# Fitting a nanobody to a *Nosema bombycis* nucleotidase

A tryptophan stands on a helix near the C-terminal end of pyrimidine 5-nucleotidase from *Nosema bombycis*, beside a strand bearing a phenylalanine and a leucine. This is the site a nanobody is modelled against. All structures and binding changes here come from computation, not experiment.

Target sequence: MKNVNILIILKLVLLTQVKPIQRPMYVPMIENIYPEAFIENKSYSYDKVLIFDIDHTLYKFSDQLHEAEREGHKRVIEKYKNCNPESLYLDGFPIDFDKCYSTFNITPLEYELLEKVDYAKYIQRASSKLINYLSNCKYKKCCFTNGLKWRAQPILQKLEIEEYFDCVIVTSDEGEAPIKKPEEKAYDFVEGLLDVKPGQIYFFDDMLDNIVGAWERGWNGFLVGKEEDLVDLVIRSGLN

Starting nanobody: EVQLVESGGGLVQAGGSLRLSCVASGITSPIHLMAWYRQPPGNERDWVATIYGEDTAYADSVKGRFTVSRDNAKNTLYLQMNSLEPEDTATYYCWDQPNPIWGQGTLVTVSS

Modelled complex:
Amino acid sequence: MKNVNILIILKLVLLTQVKPIQRPMYVPMIENIYPEAFIENKSYSYDKVLIFDIDHTLYKFSDQLHEAEREGHKRVIEKYKNCNPESLYLDGFPIDFDKCYSTFNITPLEYELLEKVDYAKYIQRASSKLINYLSNCKYKKCCFTNGLKWRAQPILQKLEIEEYFDCVIVTSDEGEAPIKKPEEKAYDFVEGLLDVKPGQIYFFDDMLDNIVGAWERGWNGFLVGKEEDLVDLVIRSGLN
Amino acid sequence: EVQLVESGGGLVQAGGSLRLSCVASGITSPIHLMAWYRQPPGNERDWVATIYGEDTAYADSVKGRFTVSRDNAKNTLYLQMNSLEPEDTATYYCWDQPNPIWGQGTLVTVSS
Repeated sequence: MKNVNILIILKLVLLTQVKPIQRPMYVPMIENIYPEAFIENKSYSYDKVLIFDIDHTLYKFSDQLHEAEREGHKRVIEKYKNCNPESLYLDGFPIDFDKCYSTFNITPLEYELLEKVDYAKYIQRASSKLINYLSNCKYKKCCFTNGLKWRAQPILQKLEIEEYFDCVIVTSDEGEAPIKKPEEKAYDFVEGLLDVKPGQIYFFDDMLDNIVGAWERGWNGFLVGKEEDLVDLVIRSGLN
Repeated sequence: EVQLVESGGGLVQAGGSLRLSCVASGITSPIHLMAWYRQPPGNERDWVATIYGEDTAYADSVKGRFTVSRDNAKNTLYLQMNSLEPEDTATYYCWDQPNPIWGQGTLVTVSS
């Protein structure tokens, strides 16, 4: 067994150099603006594409994070109290983010920076079950969130699952009315980006309105209930 | 074993009504997501309506004309179809998320 460990190490180094592990491409939804191409680092089956919402889908609702978000919104309210912001909020949360952006004359990113929420503080590593599924999954996998990259990236990194996704489709951090689910343009963007037929898309989201939007497109949409294990649902959908 | 059996299809004149039923057998029942789909001749299967607990949703093409409902005691999903148009001609299927399977379908033909 002379030099077998060295040969194995050299093969691993060569494989990583030839096929470097890349961070997923973060893709903001901007009408008719697509990145050049996906970075293809893995051998995938392209007959189906798995698309996951992030919040309350890849991890479950947390009272602690919810309250931190409420406190973040309080900081924004205090900053802009001269704009009479109270009618824009219900129980400490925005009724409509687009109204906040336009009333305060700020971008989505400026809003998120003023919240100053450390999302990773409230997120735990994903279950071994989820990590094992994602790491062994043969299908192309993407995230599709109404969150900004500023939110999505630290959450996915803390979950320790970021590396398993080919792309993370996020809401743009610019403009006063960024494209988001369940707007038709959001699904148009995903279809244009992935260049696949609607029937190839398997979409998992905790919000019924987002799933209805996907159904109208002919996507295979699955509602992730509060008590539902995501991996069990994905497997029942025929995606072993 | 879970099975979905659709019924109530048939031939109807434009402007008429039909009520479809989907009986789910072998389900242990609590509230779950169920839907109606339809497949027009020579086309792909399209989503029509969904029920989840007390929430309902409809495809734009059927809003105001179709009503989905459920009898949980009988494990039966219903689709009341009013003001039928020739474009509603299709084989209608029910679908169940906890057991993502399809029934055999029931044919609805709307004549002008």

Numbering is sequential along each chain, with no antibody scheme. Edits are always in the nanobody, and the partners they touch (L208 to G238) belong to the target. Each mutant is built from and compared with the baseline, the best design so far.

## A57I+Y58W

In CDR2, A57 rests on the target's V212 and Y58 grazes E216. By your best estimate, does A57I+Y58W strengthen, weaken or preserve binding?

It preserves it, by this prediction. I57 reaches L208 as well as V212, while W58 stays peripheral. The added hydrophobic contact brings no evident net gain, and the baseline stands.

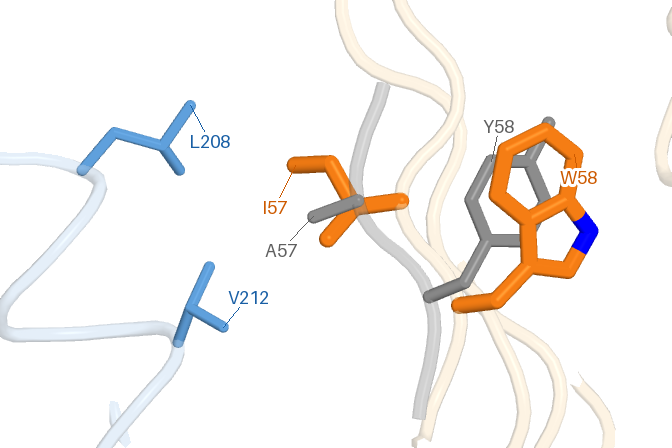
A57I+Y58W near L208 and V212, with old side chains gray, new ones orange and target residues blue. In every panel, a dashed line is a polar contact in that particular model; the text goes by what most predictions agree on, which may be fewer bonds.

## D55L+W95P

D55 in CDR2 skims L208, and W95 in CDR3 lies against F222. Would D55L+W95P make the binder better?

Probably not; it looks far worse, and the model cannot place it reliably. Proline removes a large aromatic surface and constrains the backbone, making W95P the likelier culprit, though the edits are not separated.

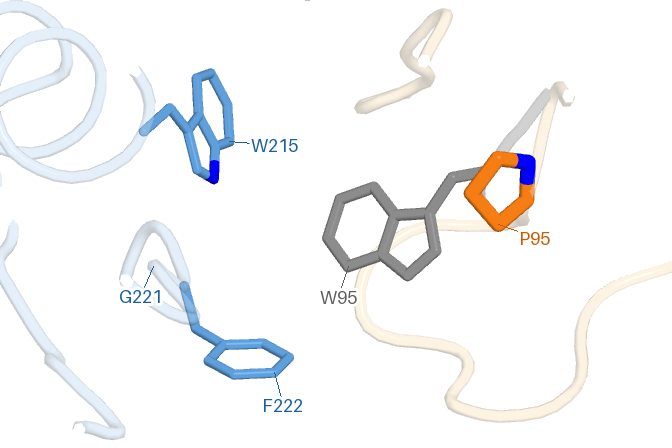
W95P, overlaid on the earlier design's pose, near W215, G221 and F222.

## P100D

P100 in CDR3 sits against F222 and R236. Is predicted binding up, down or flat after P100D?

Up, and this becomes the baseline. D100 only brushes F222, R236 and S237, so contacts do not explain the gain. A freer backbone or a negative charge near R236 may help.

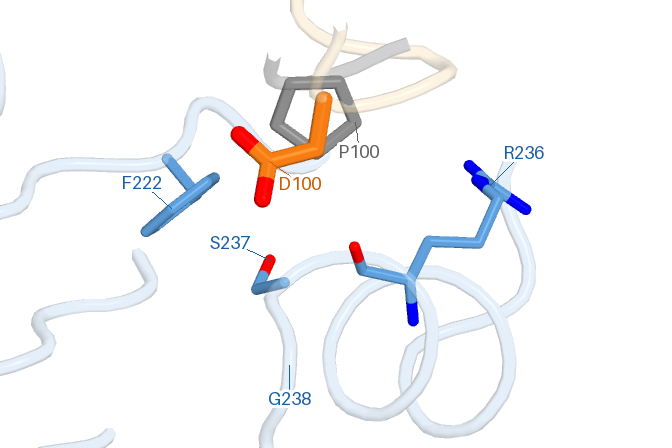
P100D near F222, R236, S237 and G238.

## D55A+P98I

D55 is at the edge of L208, while P98 in CDR3 hydrogen-bonds through its backbone to R236. Is the interaction likely to be reinforced by D55A+P98I?

No, likely undermined, so both edits are dropped. A55 still skims L208 and I98 keeps the backbone bond, leaving the decline unexplained.

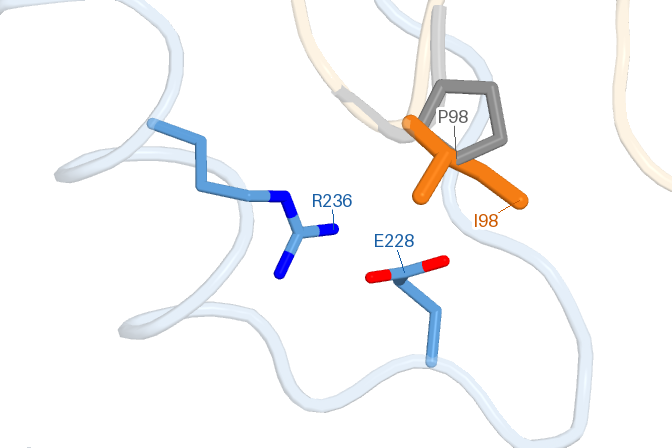
P98I near E228 and R236.

## N99E+D100N

In CDR3, N99 grazes R236, and D100 lightly meets F222, R236 and S237. Would you expect N99E+D100N to strengthen, weaken or preserve binding?

It strengthens it, by this estimate, and both edits join the baseline. N100 settles against F222 and S237 and hydrogen-bonds to the backbones of R236 and S237. Unlike aspartate, its amide can donate to backbone carbonyls. E99 makes little contact but keeps a negative charge near R236, so either edit may contribute.

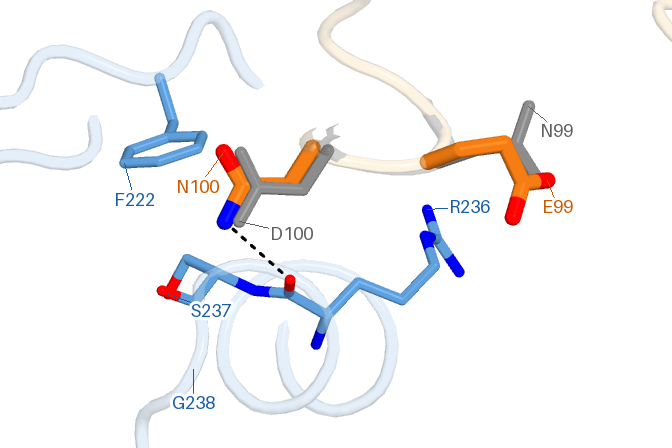
N99E+D100N near F222, R236, S237 and G238.

## D55K

D55 has only marginal contact with L208. Would reversing its charge with D55K improve the binder?

Probably not; it looks unchanged, and D55 stays. K55 leans on L208, presumably through its hydrocarbon stem, but charge seems to matter little here.

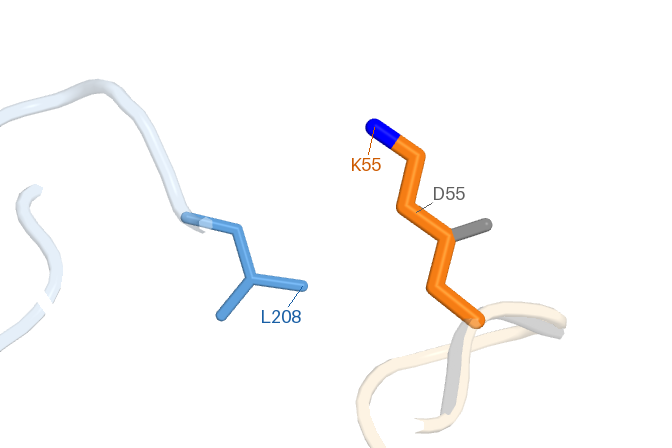
D55K near L208.

## Y58F+W95Y

Y58 brushes E216, and W95 covers F222. Up, down or flat: computed binding after Y58F+W95Y?

Sharply down, and the mutant is set aside. F58 remains peripheral, but Y95 hardly reaches F222, and N100 loses both its F222 contact and its bond to the S237 backbone. Both replacements of W95 accompany large losses, suggesting that its broad double ring supports this part of the interface.

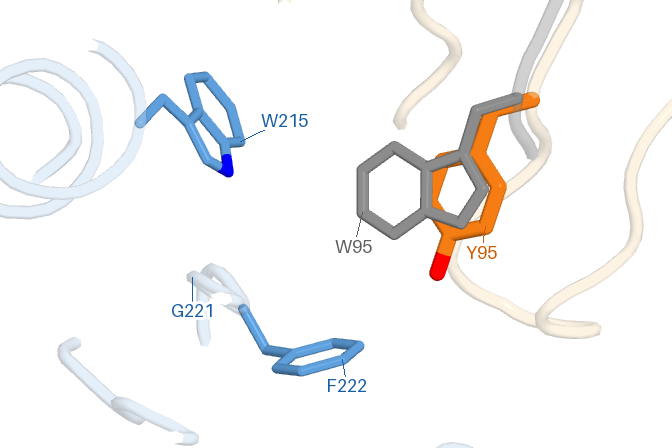
W95Y near W215, G221 and F222.

## L33D+A59P

L33 in CDR1 nestles against W215 and L223, while A59 in CDR2 grazes E216. Is L33D+A59P likely to reinforce the interaction?

No, it is likely undermined severely, with no dependable binding arrangement emerging. Burying a carboxylate against hydrophobic residues is costly, and proline could distort CDR2. Either might be responsible, and neither is kept.

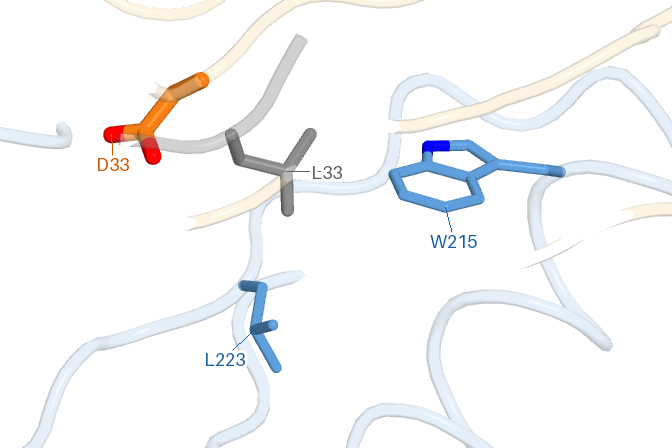
L33D near W215 and L223.

## N100W

N100 touches F222 and S237 and bonds to the backbones of R236 and S237. What is your estimate for N100W: stronger, weaker or preserved binding?

Much weaker, by this prediction, so N100 stays. W100 contacts F222, R236 and S237, and the binder's Q97 gains a hydrogen bond to E228, but both bonds to the target backbone disappear. Bulk appears a poor substitute for a compact polar fit.

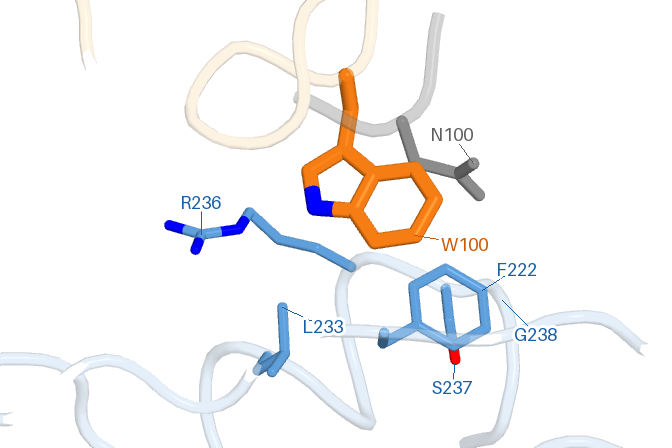
N100W near F222, L233, R236, S237 and G238.

## Q97N+P98R

Q97 in CDR3 lies against F222 and L233 and hydrogen-bonds to the L223 backbone; P98 has its backbone bond to R236. Would Q97N+P98R make a better binder?

Probably not; it looks worse and is discarded. Both bonds survive, but the shorter N97 trades contact with L233 for L223. R98 forms a salt bridge with E228 while bringing positive charge close to R236. Repulsion or lost reach could outweigh the bridge.

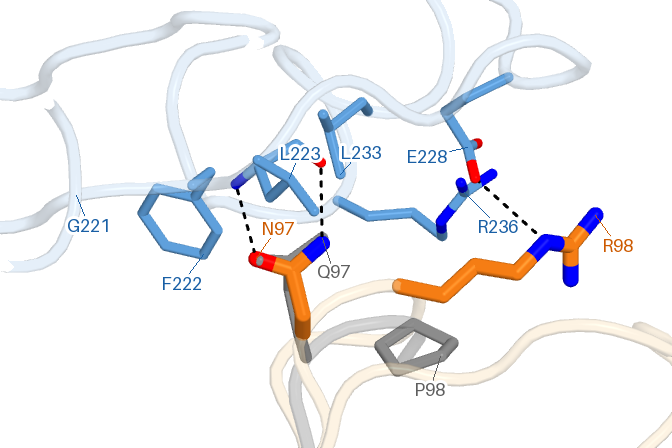
Q97N+P98R near F222, L223, E228, L233 and R236.

## L33M+Y58L

L33 meets W215 and L223, and Y58 skims E216. Does predicted binding go up, down or stay flat with L33M+Y58L?

Down, so the baseline holds. Both new residues keep the same partners, and the cause is unclear. Flexible methionine may fit less snugly than leucine, or the ring at 58 may have a structural role.

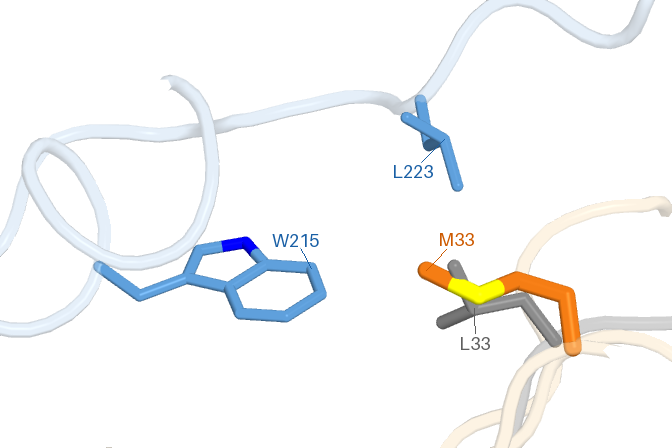
L33M near W215 and L223.

## A59R+P98F

A59 scarcely reaches E216, and P98 bonds through its backbone to R236. Is the interaction likely to be reinforced by A59R+P98F?

Yes, likely reinforced, and both edits enter the baseline. R59 lies along E216, forms a salt bridge with it and hydrogen-bonds to its backbone, a natural match for a long, positive side chain. F98 keeps the backbone bond and adds contact with R236. This mutant alone cannot divide the credit.

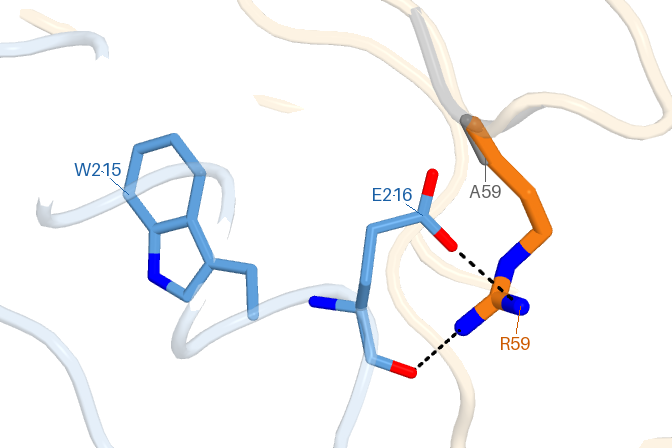
A59R near W215 and E216.

## D55E+F98Y

D55 brushes L208, while F98 rests on R236 and bonds to it through the backbone. By your estimate, does D55E+F98Y strengthen, weaken or preserve binding?

It is predicted to preserve it, and the baseline stays. E55 makes fuller contact with L208, and Y98 keeps the contacts of F98. Neither the longer acid nor the hydroxyl appears to add much.

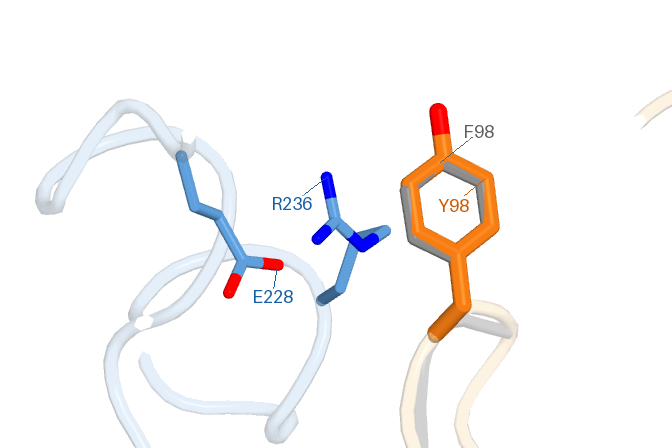
F98Y near E228 and R236.

## T50A

T50 in CDR2 sits against W215. Would T50A make the binder better?

Probably not; it looks worse, and T50 is retained. A50 still touches W215, but the interface shifts. The binder's Y37 loses a hydrogen bond to W215, and R59 loses its close contact and backbone bond with E216. New hydrogen bonds from W47 to E216 and from Y52 to the K226 backbone, plus Y52 contact with G225, do not compensate. Threonine's branched side chain may keep this face properly seated.

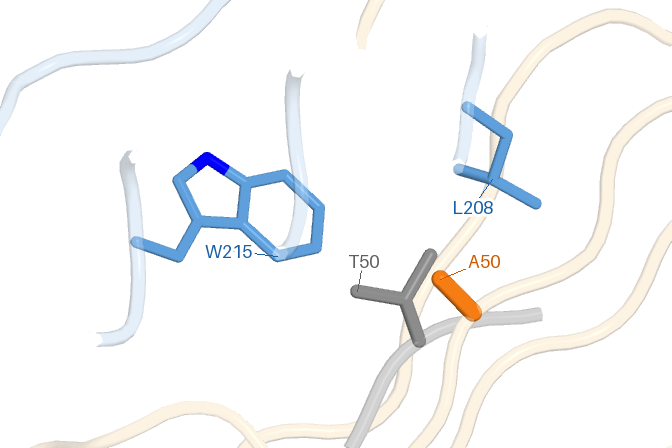
T50A near L208 and W215.

## F98Q

F98 offers R236 both side-chain contact and a backbone hydrogen bond. Up, down or flat: modelled binding after F98Q?

Flat, so F98 remains. Q98 gives up the close contact but keeps the bond. The ring thus seems dispensable, which suggests that A59R supplies much of the gain from A59R+P98F.

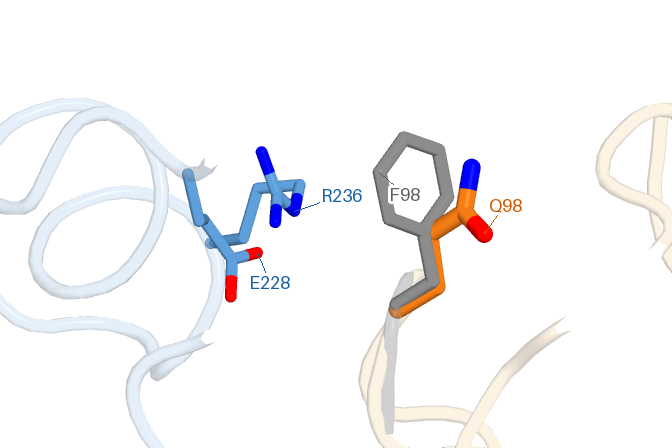
F98Q near E228 and R236.

## N100E

In this baseline, N100 touches F222 and R236 and bonds to the R236 backbone. Is N100E likely to reinforce the interaction?

No, it is likely undermined badly, and is not kept. E100 contacts F222, R236 and S237 and hydrogen-bonds to S237, but the R236 backbone bond goes, as does F98's close contact with R236. Since aspartate improves on proline here, length is a likelier problem than charge alone.

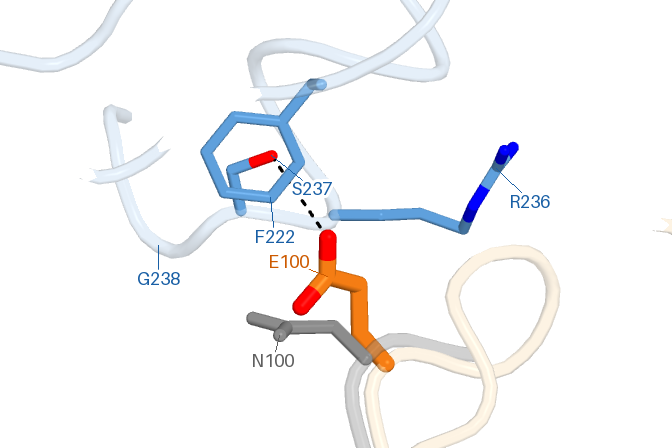
N100E near F222, R236, S237 and G238.

## What this target wants

The best design carries A59R+P98F+N99E+P100N. It is predicted to bind far better than the start, with a confidently modelled interface.

Final nanobody: EVQLVESGGGLVQAGGSLRLSCVASGITSPIHLMAWYRQPPGNERDWVATIYGEDTAYRDSVKGRFTVSRDNAKNTLYLQMNSLEPEDTATYYCWDQFENIWGQGTLVTVSS

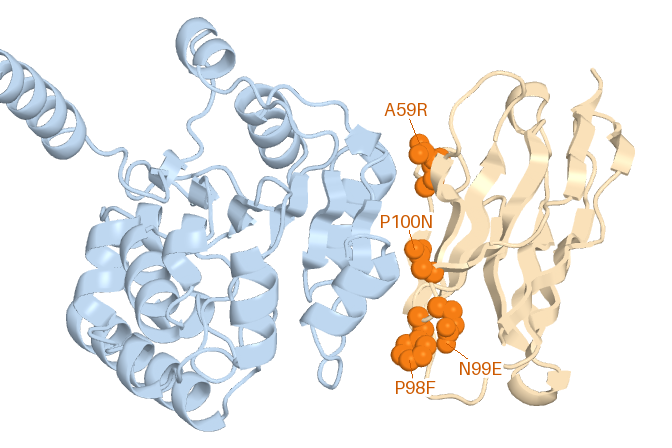
The final complex, with the target pale blue, the binder pale orange and side chains that differ from the start as orange spheres.

Around the target's W215 and L223, the predictions favor leucine at binder position 33 and threonine at 50, supported by Y37, W47 and Y52. Beside E216, they favor arginine at 59. At F222, they favor tryptophan at 95 and glutamine at 97, which also bonds to the L223 backbone. Near R236, they favor a compact polar residue at 100, preferably asparagine alongside E99.

Position 98 bonds through its backbone and accepts phenylalanine, tyrosine or glutamine, though the mutants carrying isoleucine or arginine there fare worse. Extra contact with L208 from 55 or 57 brings no predicted gain.

The predictions argue against long or bulky side chains at 100 and against trimming T50. With less certainty, because those edits come in pairs, they also argue against shrinking W95, placing a charge at 33 or putting proline at 59.